Interviewer: What is the target, and where does the binder sit?

Designer: It is GMP synthase from a Cloacimonadota bacterium, possibly just one domain of it. The site combines a beta strand with neighbouring helices and loops rich in aromatic residues. A 64-residue minibinder pairs its first strand with that target strand and lays its sheet and helix against the surface alongside.

Interviewer: The target sequence is: MLTDEFDWLELLGEWLRYFAKKHVPILGICFGHQIIAHAWGGKVLDNPNGIEVGTKQIDFRKEVKNDQLLKEYYPVINAQVSHVQSVITLPEDTIVLASSKQEPYQAFRIGENIWGLQFHPEFNADIIKKLIVSKDKKYPGKIDVDRLLAEVKETPESYSILRKFGEIVTSNS

The starting binder is: MRTFIRLDYEGNVLAQDFDDDGNLLFEVIFDDDGNVLEVYEDEESDELDDVNKSWLKIAREAKQ

Predicted structure:
């Protein structure tokens, strides 16, 4: 007996690998970072260091200095973060580019032009304030809402990553 | 062409392709459960190949 079930994660993984073979630059943000890791053989589980939400410091590794997307952000920026799950096993041949206190794999690259960011360059301070409140409601007692709200800042360096991604030059175009 | 995978503010998954000028070529939106909510394709563009079009057809047929 055959099943007709649509497996959207496998379909999306096939698309990503197809575009990767064509050297299309790929950027995955938050769940997209996890989808990319999964599509290349990594593993995603609940973050063993707990919920990470709010404005957080993102520390870039020295390897980032050779990275065409992220090199200008060395050694550190602030970014908006909101996640419960985490990549716990990276795919083979993945380069770790950044971490936060709670997340060792805030940024990674596969090959030359496939990036995953666990933080949200697209979020502003107002959005993360709403998400802090929402996470507290969904996971009561797991976060210090008042402290996290007091720490919220604008993150223009993180936002600029979106423009930088638009400027990436494909090697086989 | 650049591929972008992200969430919207409602937690839906957006899988997007843009041309080199930043115009959206296609977008598929999935909900939390993997149901396809929307499929957009720029019908006037010739940048999508038959493989991409086949996958977009699969997504449209899965759309609820």
């Amino acid at each position: 007996m055959l099943t007709d079930e649509f497996d959207w994660l496998e379909l999306l993984g096939e698309w990503l690998r197809y575009f990767a073979k064509k050297h299309v630059p790929i950027l995955g943000i938050c769940f997209g970072h996890q989808i990319i890791a999964h599509a290349w053989g990594g593993k995603v589980l609940d973050n063993p260091n707990g919920i990470e939400v709010g404005t957080k410091q993102i520390d870039f590794r020295k390897e980032v200095k050779n990275d065409q997307l992220l090199k200008e952000y060395y050694p550190v920026i602030n970014a908006q973060v909101s996640h419960v799950q985490s990549v716990i096993t990276l795919p083979e041949d993945t380069i770790v580019l950044a971490s936060s206190k709670q997340e060792p794999y805030q940024a990674f690259r596969i090959g030359e032009n496939i990036w995953g960011l666990q933080f949200h360059p697209e979020f502003n301070a107002d959005i993360i304030k709403k998400l802090i409140v929402s996470k507290d409601k969904k996971y009561p007692g797991k976060i210090d809402v008042d402290r996290l709200l007091a720490e919220v800042k604008e993150t223009p360096e993180s936002y600029s990553i979106l423009r930088k991604f638009g400027e990436i030059v494909t090697s086989n175009s | 062409m650049r591929t972008f995978i992200r969430l919207d503010y409602e937690g839906n998954v957006l899988a997007q392709d843009f041309d080199d000028d930043g115009n959206l070529l296609f977008e598929v939106i999935f909900d939390d459960d993997g149901n396809v909510l929307e499929v957009y394709e720029d019908e006037e563009s010739d940048e999508l190949d038959d493989v991409n079009k086949s996958w977009l057809k699969i997504a449209r047929e899965a759309k609820q």

How are variants judged?

Designer: Structures and outcomes alike are computed predictions, with nothing measured in a lab. Each trial makes one or more swaps in the best binder so far, which we call the reference, and is compared with it.

Interviewer: The first trial is T3L/N52I. Binder T3, in the first strand, touches target F19 and I26 and makes backbone hydrogen bonds with P25 and L27. Binder N52, in the helix, also touches target F19. Is this variant likely to gain or lose affinity?

Designer: Likely to lose a great deal. No reliable bound arrangement is predicted, so there are no contacts to explain the loss, and neither swap can be blamed alone. The start remains the reference.

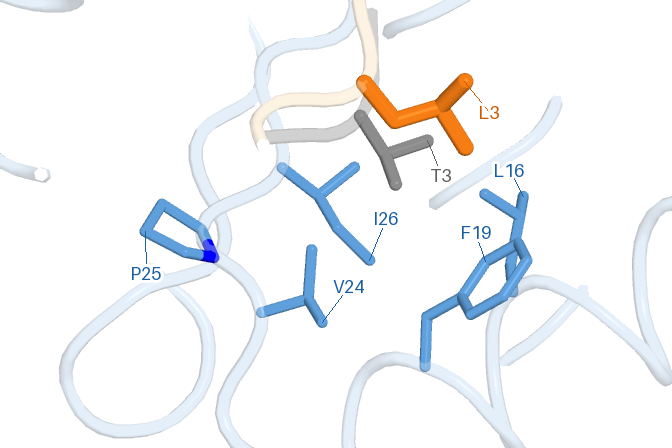
T3L beside target F19, P25 and I26, with the old side chain gray, the new one orange and target residues blue. Dashes in these pictures mark polar contacts in a single prediction; the description keeps to bonds found in a majority of the models.

Interviewer: Suppose R2M/V28Q is introduced. Binder R2, in the first strand, lies against target F165 and G166 and hydrogen bonds to the backbone of G166 and I168. Binder V28, in the third strand, meets target W15. What happens to binding?

Designer: It is predicted to weaken sharply, and the pair is dropped. Again the binder cannot be placed with confidence. A polar glutamine may suit the tryptophan ring poorly, but its effect cannot be separated from that of R2M.

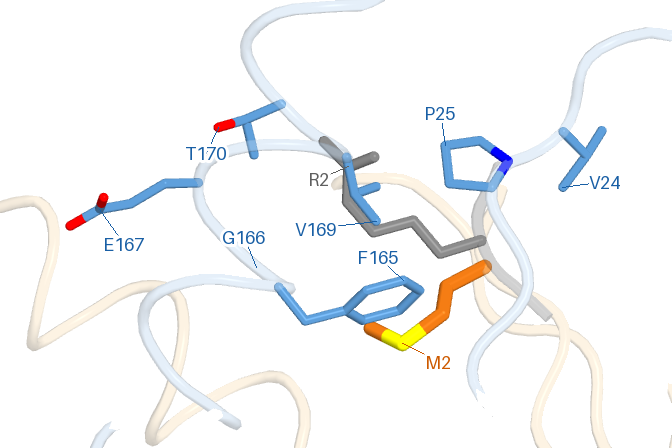
R2M near target P25, F165 and G166.

Interviewer: W55, on the binder's helix, spans target L11, E14, W15 and Y18. Verdict on W55I?

Designer: Predicted to be detrimental, so W55 stays. The complex has no dependable pose. Perhaps isoleucine, short and branched near the backbone, cannot reach across to the target helix.

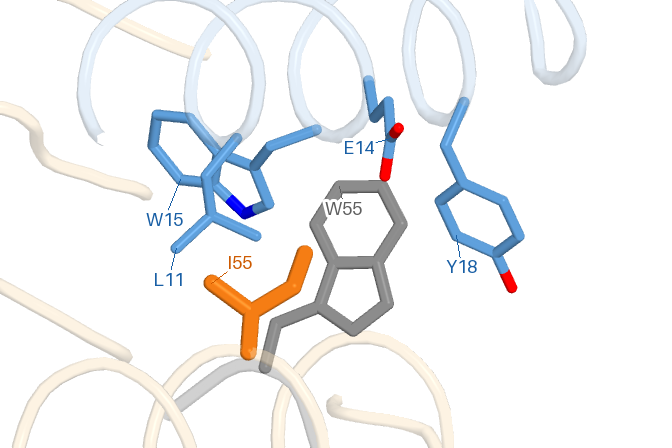
W55I facing target L11, E14, W15 and Y18.

Interviewer: F4L/L7E changes the binder's first strand, where F4 contacts target L27, I29, L162 and F165, and L7 contacts target F31. Would it compromise the binder's hold?

Designer: Unlikely; the predicted hold tightens, and this becomes the reference. L4 keeps target L27 and I29, while E7 touches target C30 as well as F31. A smaller side chain may settle more easily beside the paired strands, or glutamate may suit the strand's end, but the trial isolates neither.

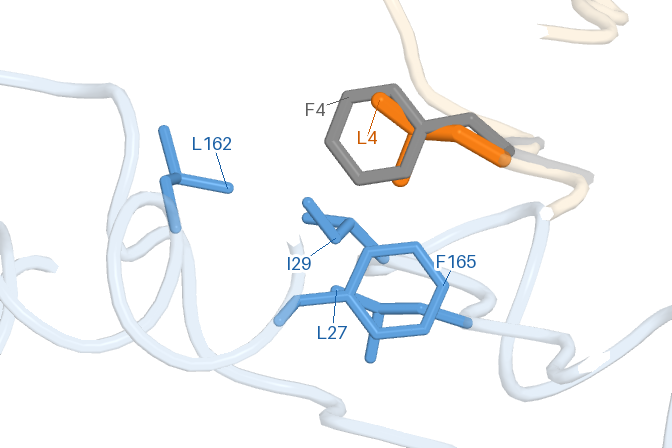
F4L among target L27, I29, L162 and F165.

Interviewer: That new L4 rests on target L27 and I29. Is L4I likely to gain or lose affinity?

Designer: Likely neither; predicted affinity holds, and L4 stays. Isoleucine trades those contacts for target F165, while binder E7 gains contact with target H120 and a hydrogen bond to the F31 backbone. Either medium-sized aliphatic residue seems acceptable.

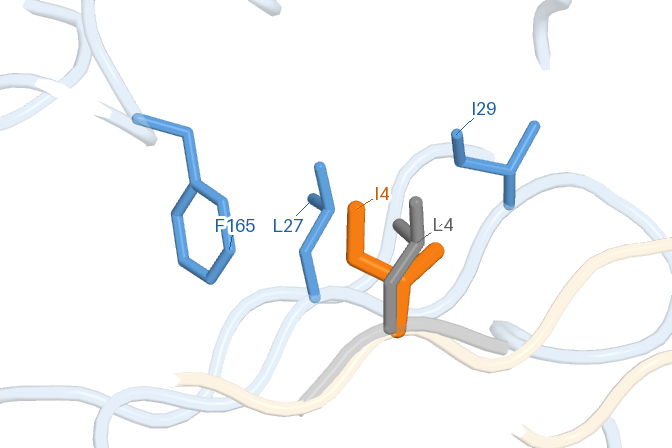
L4I with target L27, I29 and F165.

Interviewer: Binder R2 now touches target P25, F165 and G166, with hydrogen bonds to the backbone of F165, G166 and I168. What would R2F do to binding?

Designer: Predicted binding weakens greatly, so R2 is retained. Phenylalanine contacts target P25, F165 and V169 and makes none of those hydrogen bonds. Their loss need not be the cause, since a broad, rigid ring may simply fit badly here.

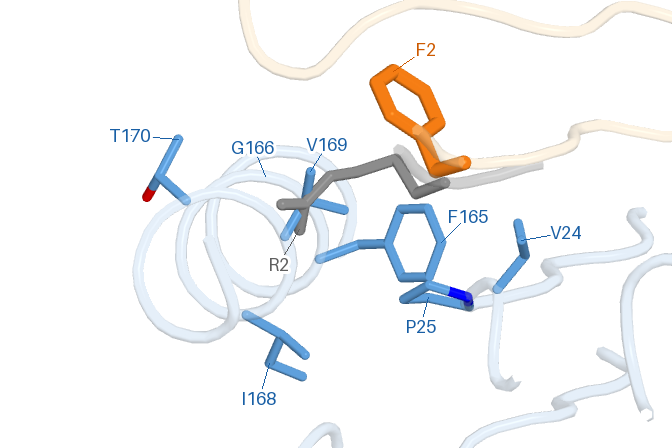
R2F beside target P25, F165, I168 and V169.

Interviewer: Q16, in the binder's second strand, only grazes target W15. Verdict on Q16E?

Designer: Neutral in the prediction, and not carried forward. Glutamate is just as marginal a contact, although binder E7 picks up a hydrogen bond to the target F31 backbone. The position is probably too peripheral for the added charge to matter.

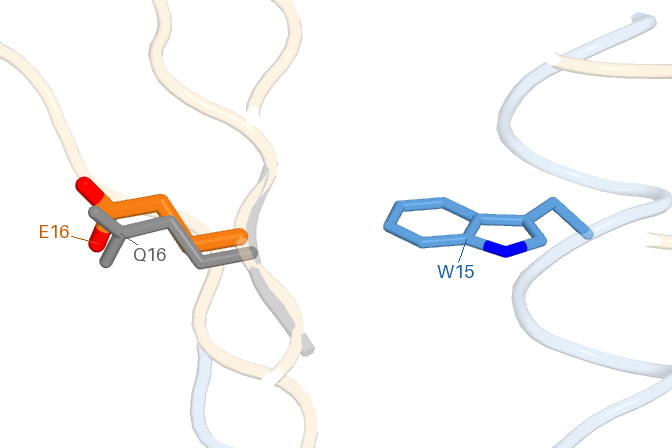
Q16E near target W15.

Interviewer: The next binder residue, D17, lies against target W15 and F19. Would D17L loosen the hold?

Designer: Unlikely; the hold is expected to tighten, making this the reference. L17 sits on target F19, which binder M1 stops touching. Covering an aromatic ring with aspartate means stripping water from a charge, and leucine plausibly avoids that cost.

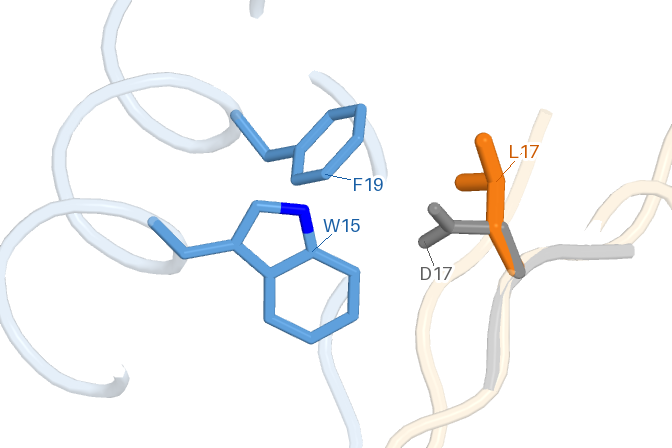
D17L against target W15 and F19.

Interviewer: Binder M1, at the start of the chain, now touches only target V24. Does M1Y stand to gain or lose affinity?

Designer: It is predicted to lose affinity, so methionine stays. Tyrosine still meets target V24. Elsewhere, binder N52 gains a hydrogen bond to target W15, and binder V13 loses target W8. That hints at a shift in seating, though the local contacts don't explain the loss.

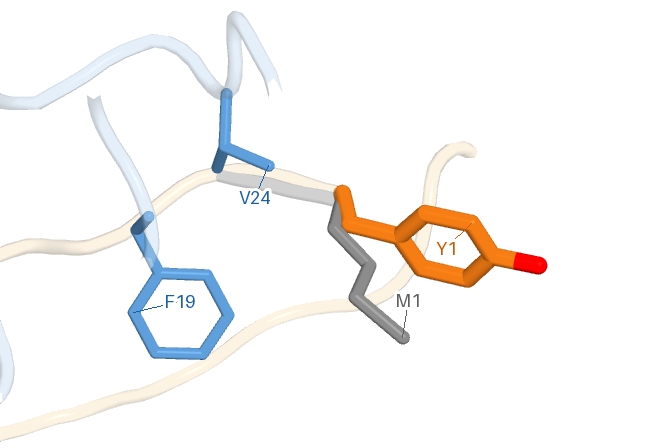
M1Y near target F19 and V24.

Interviewer: Suppose N52I is introduced alone, replacing the helix asparagine that touches target F19. What happens to binding?

Designer: It is predicted to improve, and the swap joins the reference. I52 contacts target Y18 as well as F19. Binder V28 gains target W15 and binder W55 gains target Y18, while binder T3 and I5 leave W15, with T3 moving onto F19. A nonpolar side chain probably fits these rings better than an amide does.

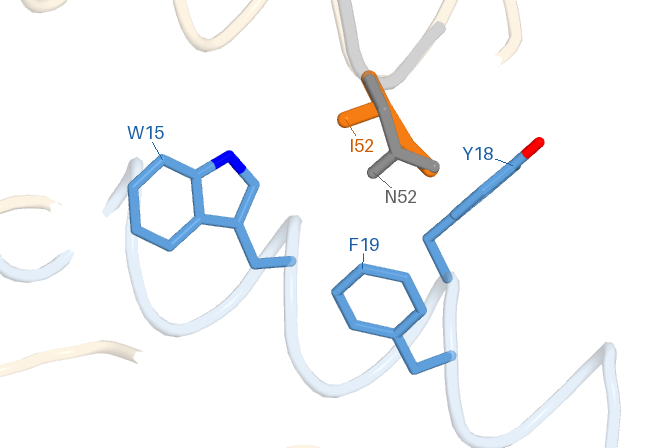
N52I beside target W15, Y18 and F19.

Interviewer: A62, near the end of the binder's helix, rests on target F6. Verdict on A62L?

Designer: Detrimental, as modelled, so alanine remains. Leucine loses target F6 and only brushes L11. The helix may approach F6 too closely to accommodate a bulky side chain.

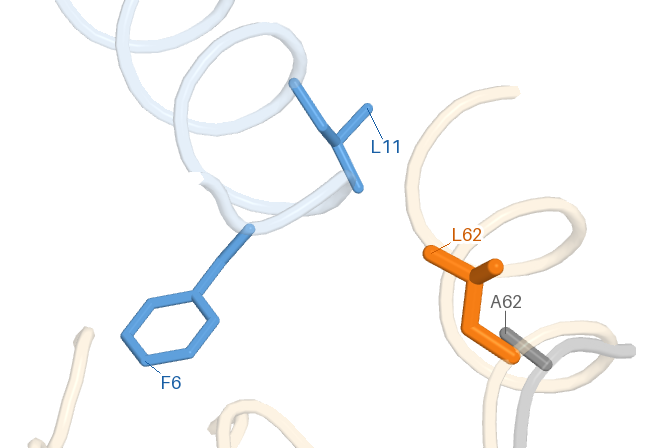
A62L with target F6 and L11.

Interviewer: Binder W55 now covers target L11, E14, W15, Y18 and F19. Would W55F compromise the hold?

Designer: Unlikely; the computed hold stays about the same, and the reference is unchanged. Phenylalanine keeps target E14, W15 and Y18, and binder I58 takes over target L11. Binder Y9 loses target F123, and binder V28 loses target W15. The smaller ring apparently covers enough of the helix.

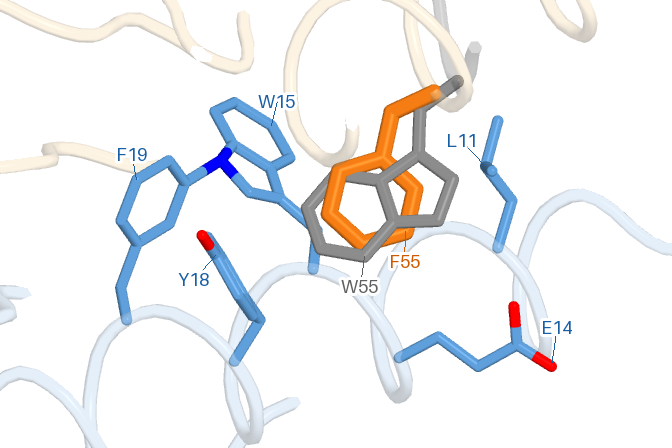
W55F facing target L11, E14, W15, Y18 and F19.

Interviewer: D49, in the loop before the binder's helix, touches target Y18 and hydrogen bonds to it. Is affinity likely to rise or fall with D49Y?

Designer: It is expected to fall, so D49 stays. Tyrosine finds no stable partner. Binder F26, V28 and I52 lose target F19, W15 and Y18, respectively. New hydrogen bonds from binder T3 and E7, and contact between binder L48 and target Y18, apparently don't compensate. The aspartate may help position the helix against Y18.

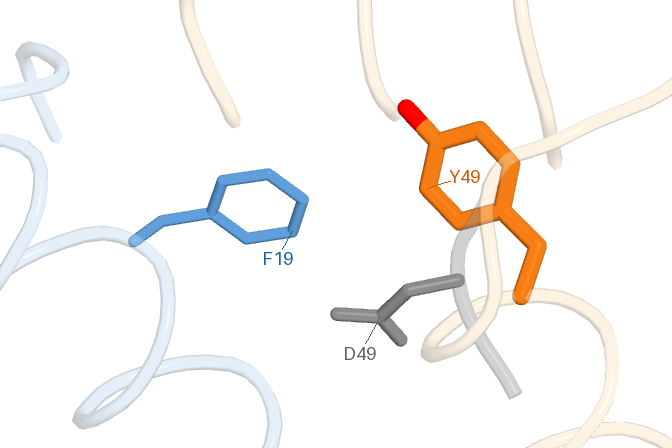
D49Y near target F19, with the old binder laid onto the new pose.

Interviewer: Binder W55 still spans target L11, E14, W15, Y18 and F19. Suppose W55M is introduced. What happens to binding?

Designer: Little change is predicted, and tryptophan is kept. Methionine retains only target W15 and Y18, while binder I58 again picks up target L11. Since methionine and phenylalanine both serve, a ring seems optional. Reach may be what isoleucine lacks, though that swap is judged in a different reference.

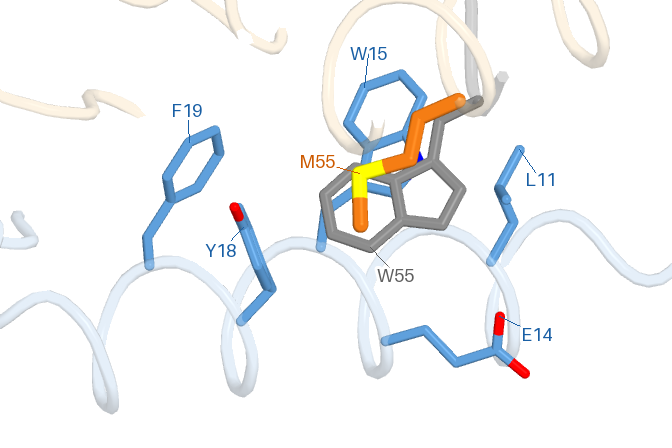
W55M facing target L11, E14, W15, Y18 and F19.

Interviewer: Binder T3 contacts target F19 and I26, with backbone bonds to P25 and L27. Verdict on T3L by itself?

Designer: Predicted to be beneficial, and this becomes the reference. Leucine keeps all those interactions, and binder E7 gains target H120. Leucine probably fills the nonpolar space more fully than threonine. So T3L and N52I each help here, although together they fare far worse in the starting binder. The intervening F4L/L7E and D17L presumably change what fits, but the contacts don't show how.

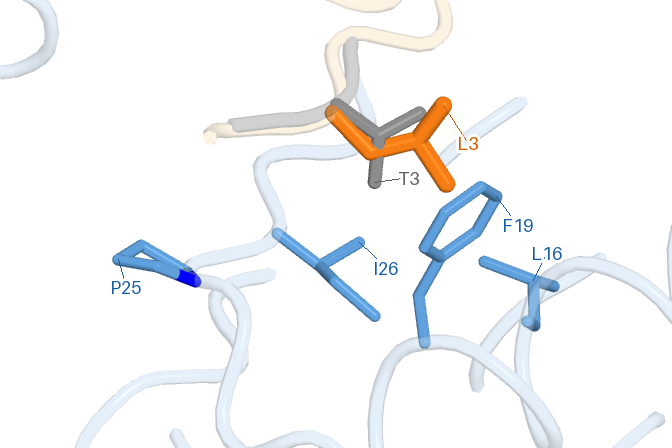
T3L among target L16, F19, P25 and I26.

Interviewer: Binder A62 still sits on target F6. Would A62S compromise the hold?

Designer: Unlikely; the modelled hold is much the same, and alanine is kept. Serine preserves the F6 contact that leucine loses, suggesting that small size matters more here than polarity.

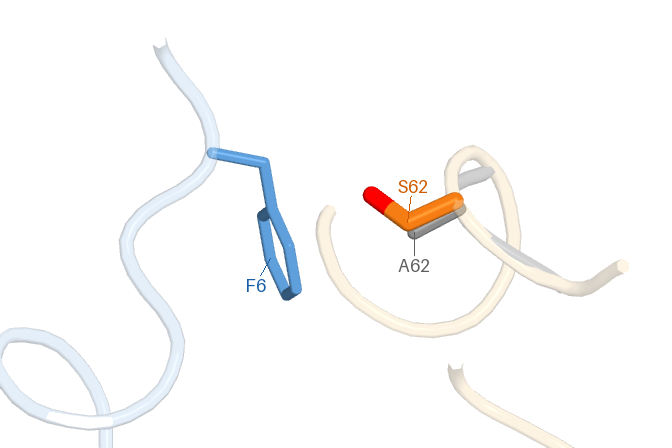
A62S against target F6.

Interviewer: Binder R2 lies on target P25, F165 and G166, now hydrogen bonding to the backbone of F165 and I168. Is R2I likely to gain or lose affinity?

Designer: Likely neither; computed affinity holds, and R2 stays. Isoleucine meets target P25, F165 and V169, just as phenylalanine does, and likewise gives up the hydrogen bonds. Those bonds therefore seem dispensable, at least in this reference. Side-chain shape or the intervening swaps may account for the difference from R2F.

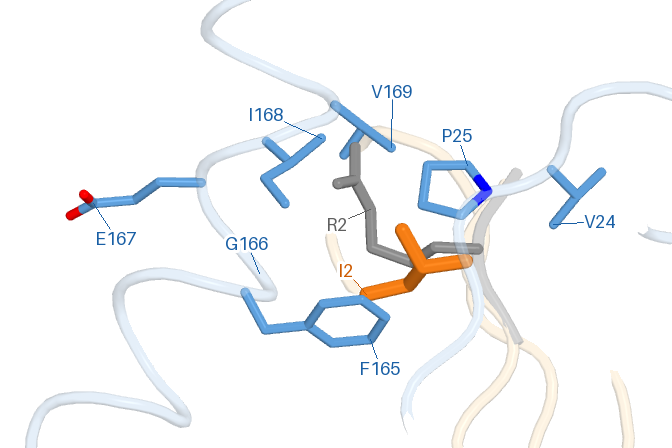
R2I beside target P25, F165, I168 and V169.

Interviewer: V13, in the binder's second strand, touches target W8 and F31. If V13W is introduced, what happens to binding?

Designer: It is expected to weaken, so valine remains. Tryptophan keeps both contacts and adds target L12, but binder E7 loses target H120, and binder F30 and V36 both lose target F6. The large ring may wedge the surfaces apart, gaining locally at its neighbours' expense.

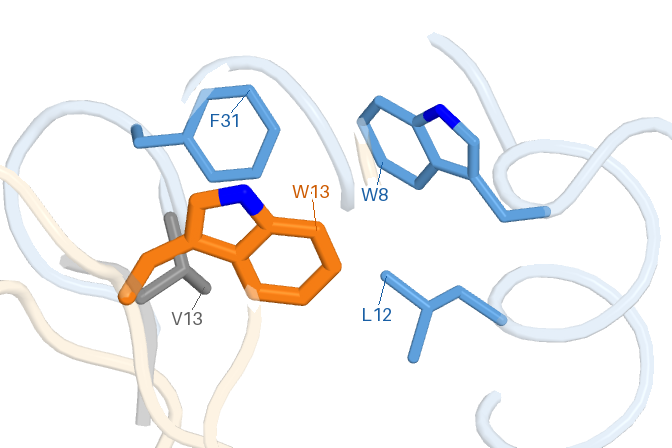
V13W among target W8, L12 and F31.

Interviewer: D33, in a binder loop, only skims the target's M1 and W8. Verdict on D33E?

Designer: Neutral, as predicted, and the reference is unchanged. Glutamate just brushes target W8. Lengthening an acidic side chain at the rim of the interface probably changes little.

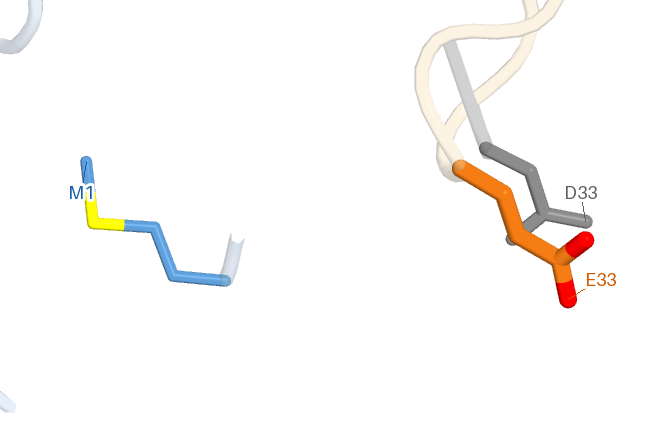
D33E near the target's M1.

Interviewer: Which design is best overall?

Designer: The one carrying T3L/F4L/L7E/D17L/N52I. Its interface is modelled with confidence, and it is predicted to bind far better than the start.

Its sequence is: MRLLIREDYEGNVLAQLFDDDGNLLFEVIFDDDGNVLEVYEDEESDELDDVIKSWLKIAREAKQ

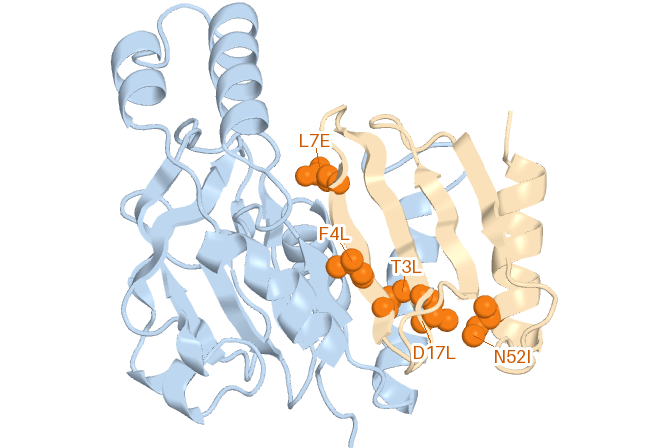
The whole final complex, with the target pale blue, the binder pale orange and side chains that differ from the start as orange spheres.

Interviewer: What does this target want from a binder?

Designer: The predictions favor a paired strand with well-fitted nonpolar side chains beside it. Binder positions 3 and 5 make backbone hydrogen bonds to target P25, L27 and I29. Leucine or isoleucine serves at 4, with glutamate at 7 near target C30 and H120, although the gain from F4L/L7E belongs to the pair.

Around target W15, Y18 and F19, they favor leucine at binder positions 3 and 17 and isoleucine at 52 over the original polar residues. Position 55 seems to need reach, which tryptophan, phenylalanine or methionine supplies, while aspartate at 49 provides a hydrogen bond to target Y18. Position 2 accepts arginine or isoleucine, 13 prefers valine to tryptophan, and 62 does best small, as alanine or serine against target F6. Peripheral positions 16 and 33 tolerate glutamate.

They disfavor added bulk: the aromatic swaps at binder positions 1, 2, 13 and 49, and leucine at 62. Context also matters, since swaps predicted to help in one reference can hurt in another.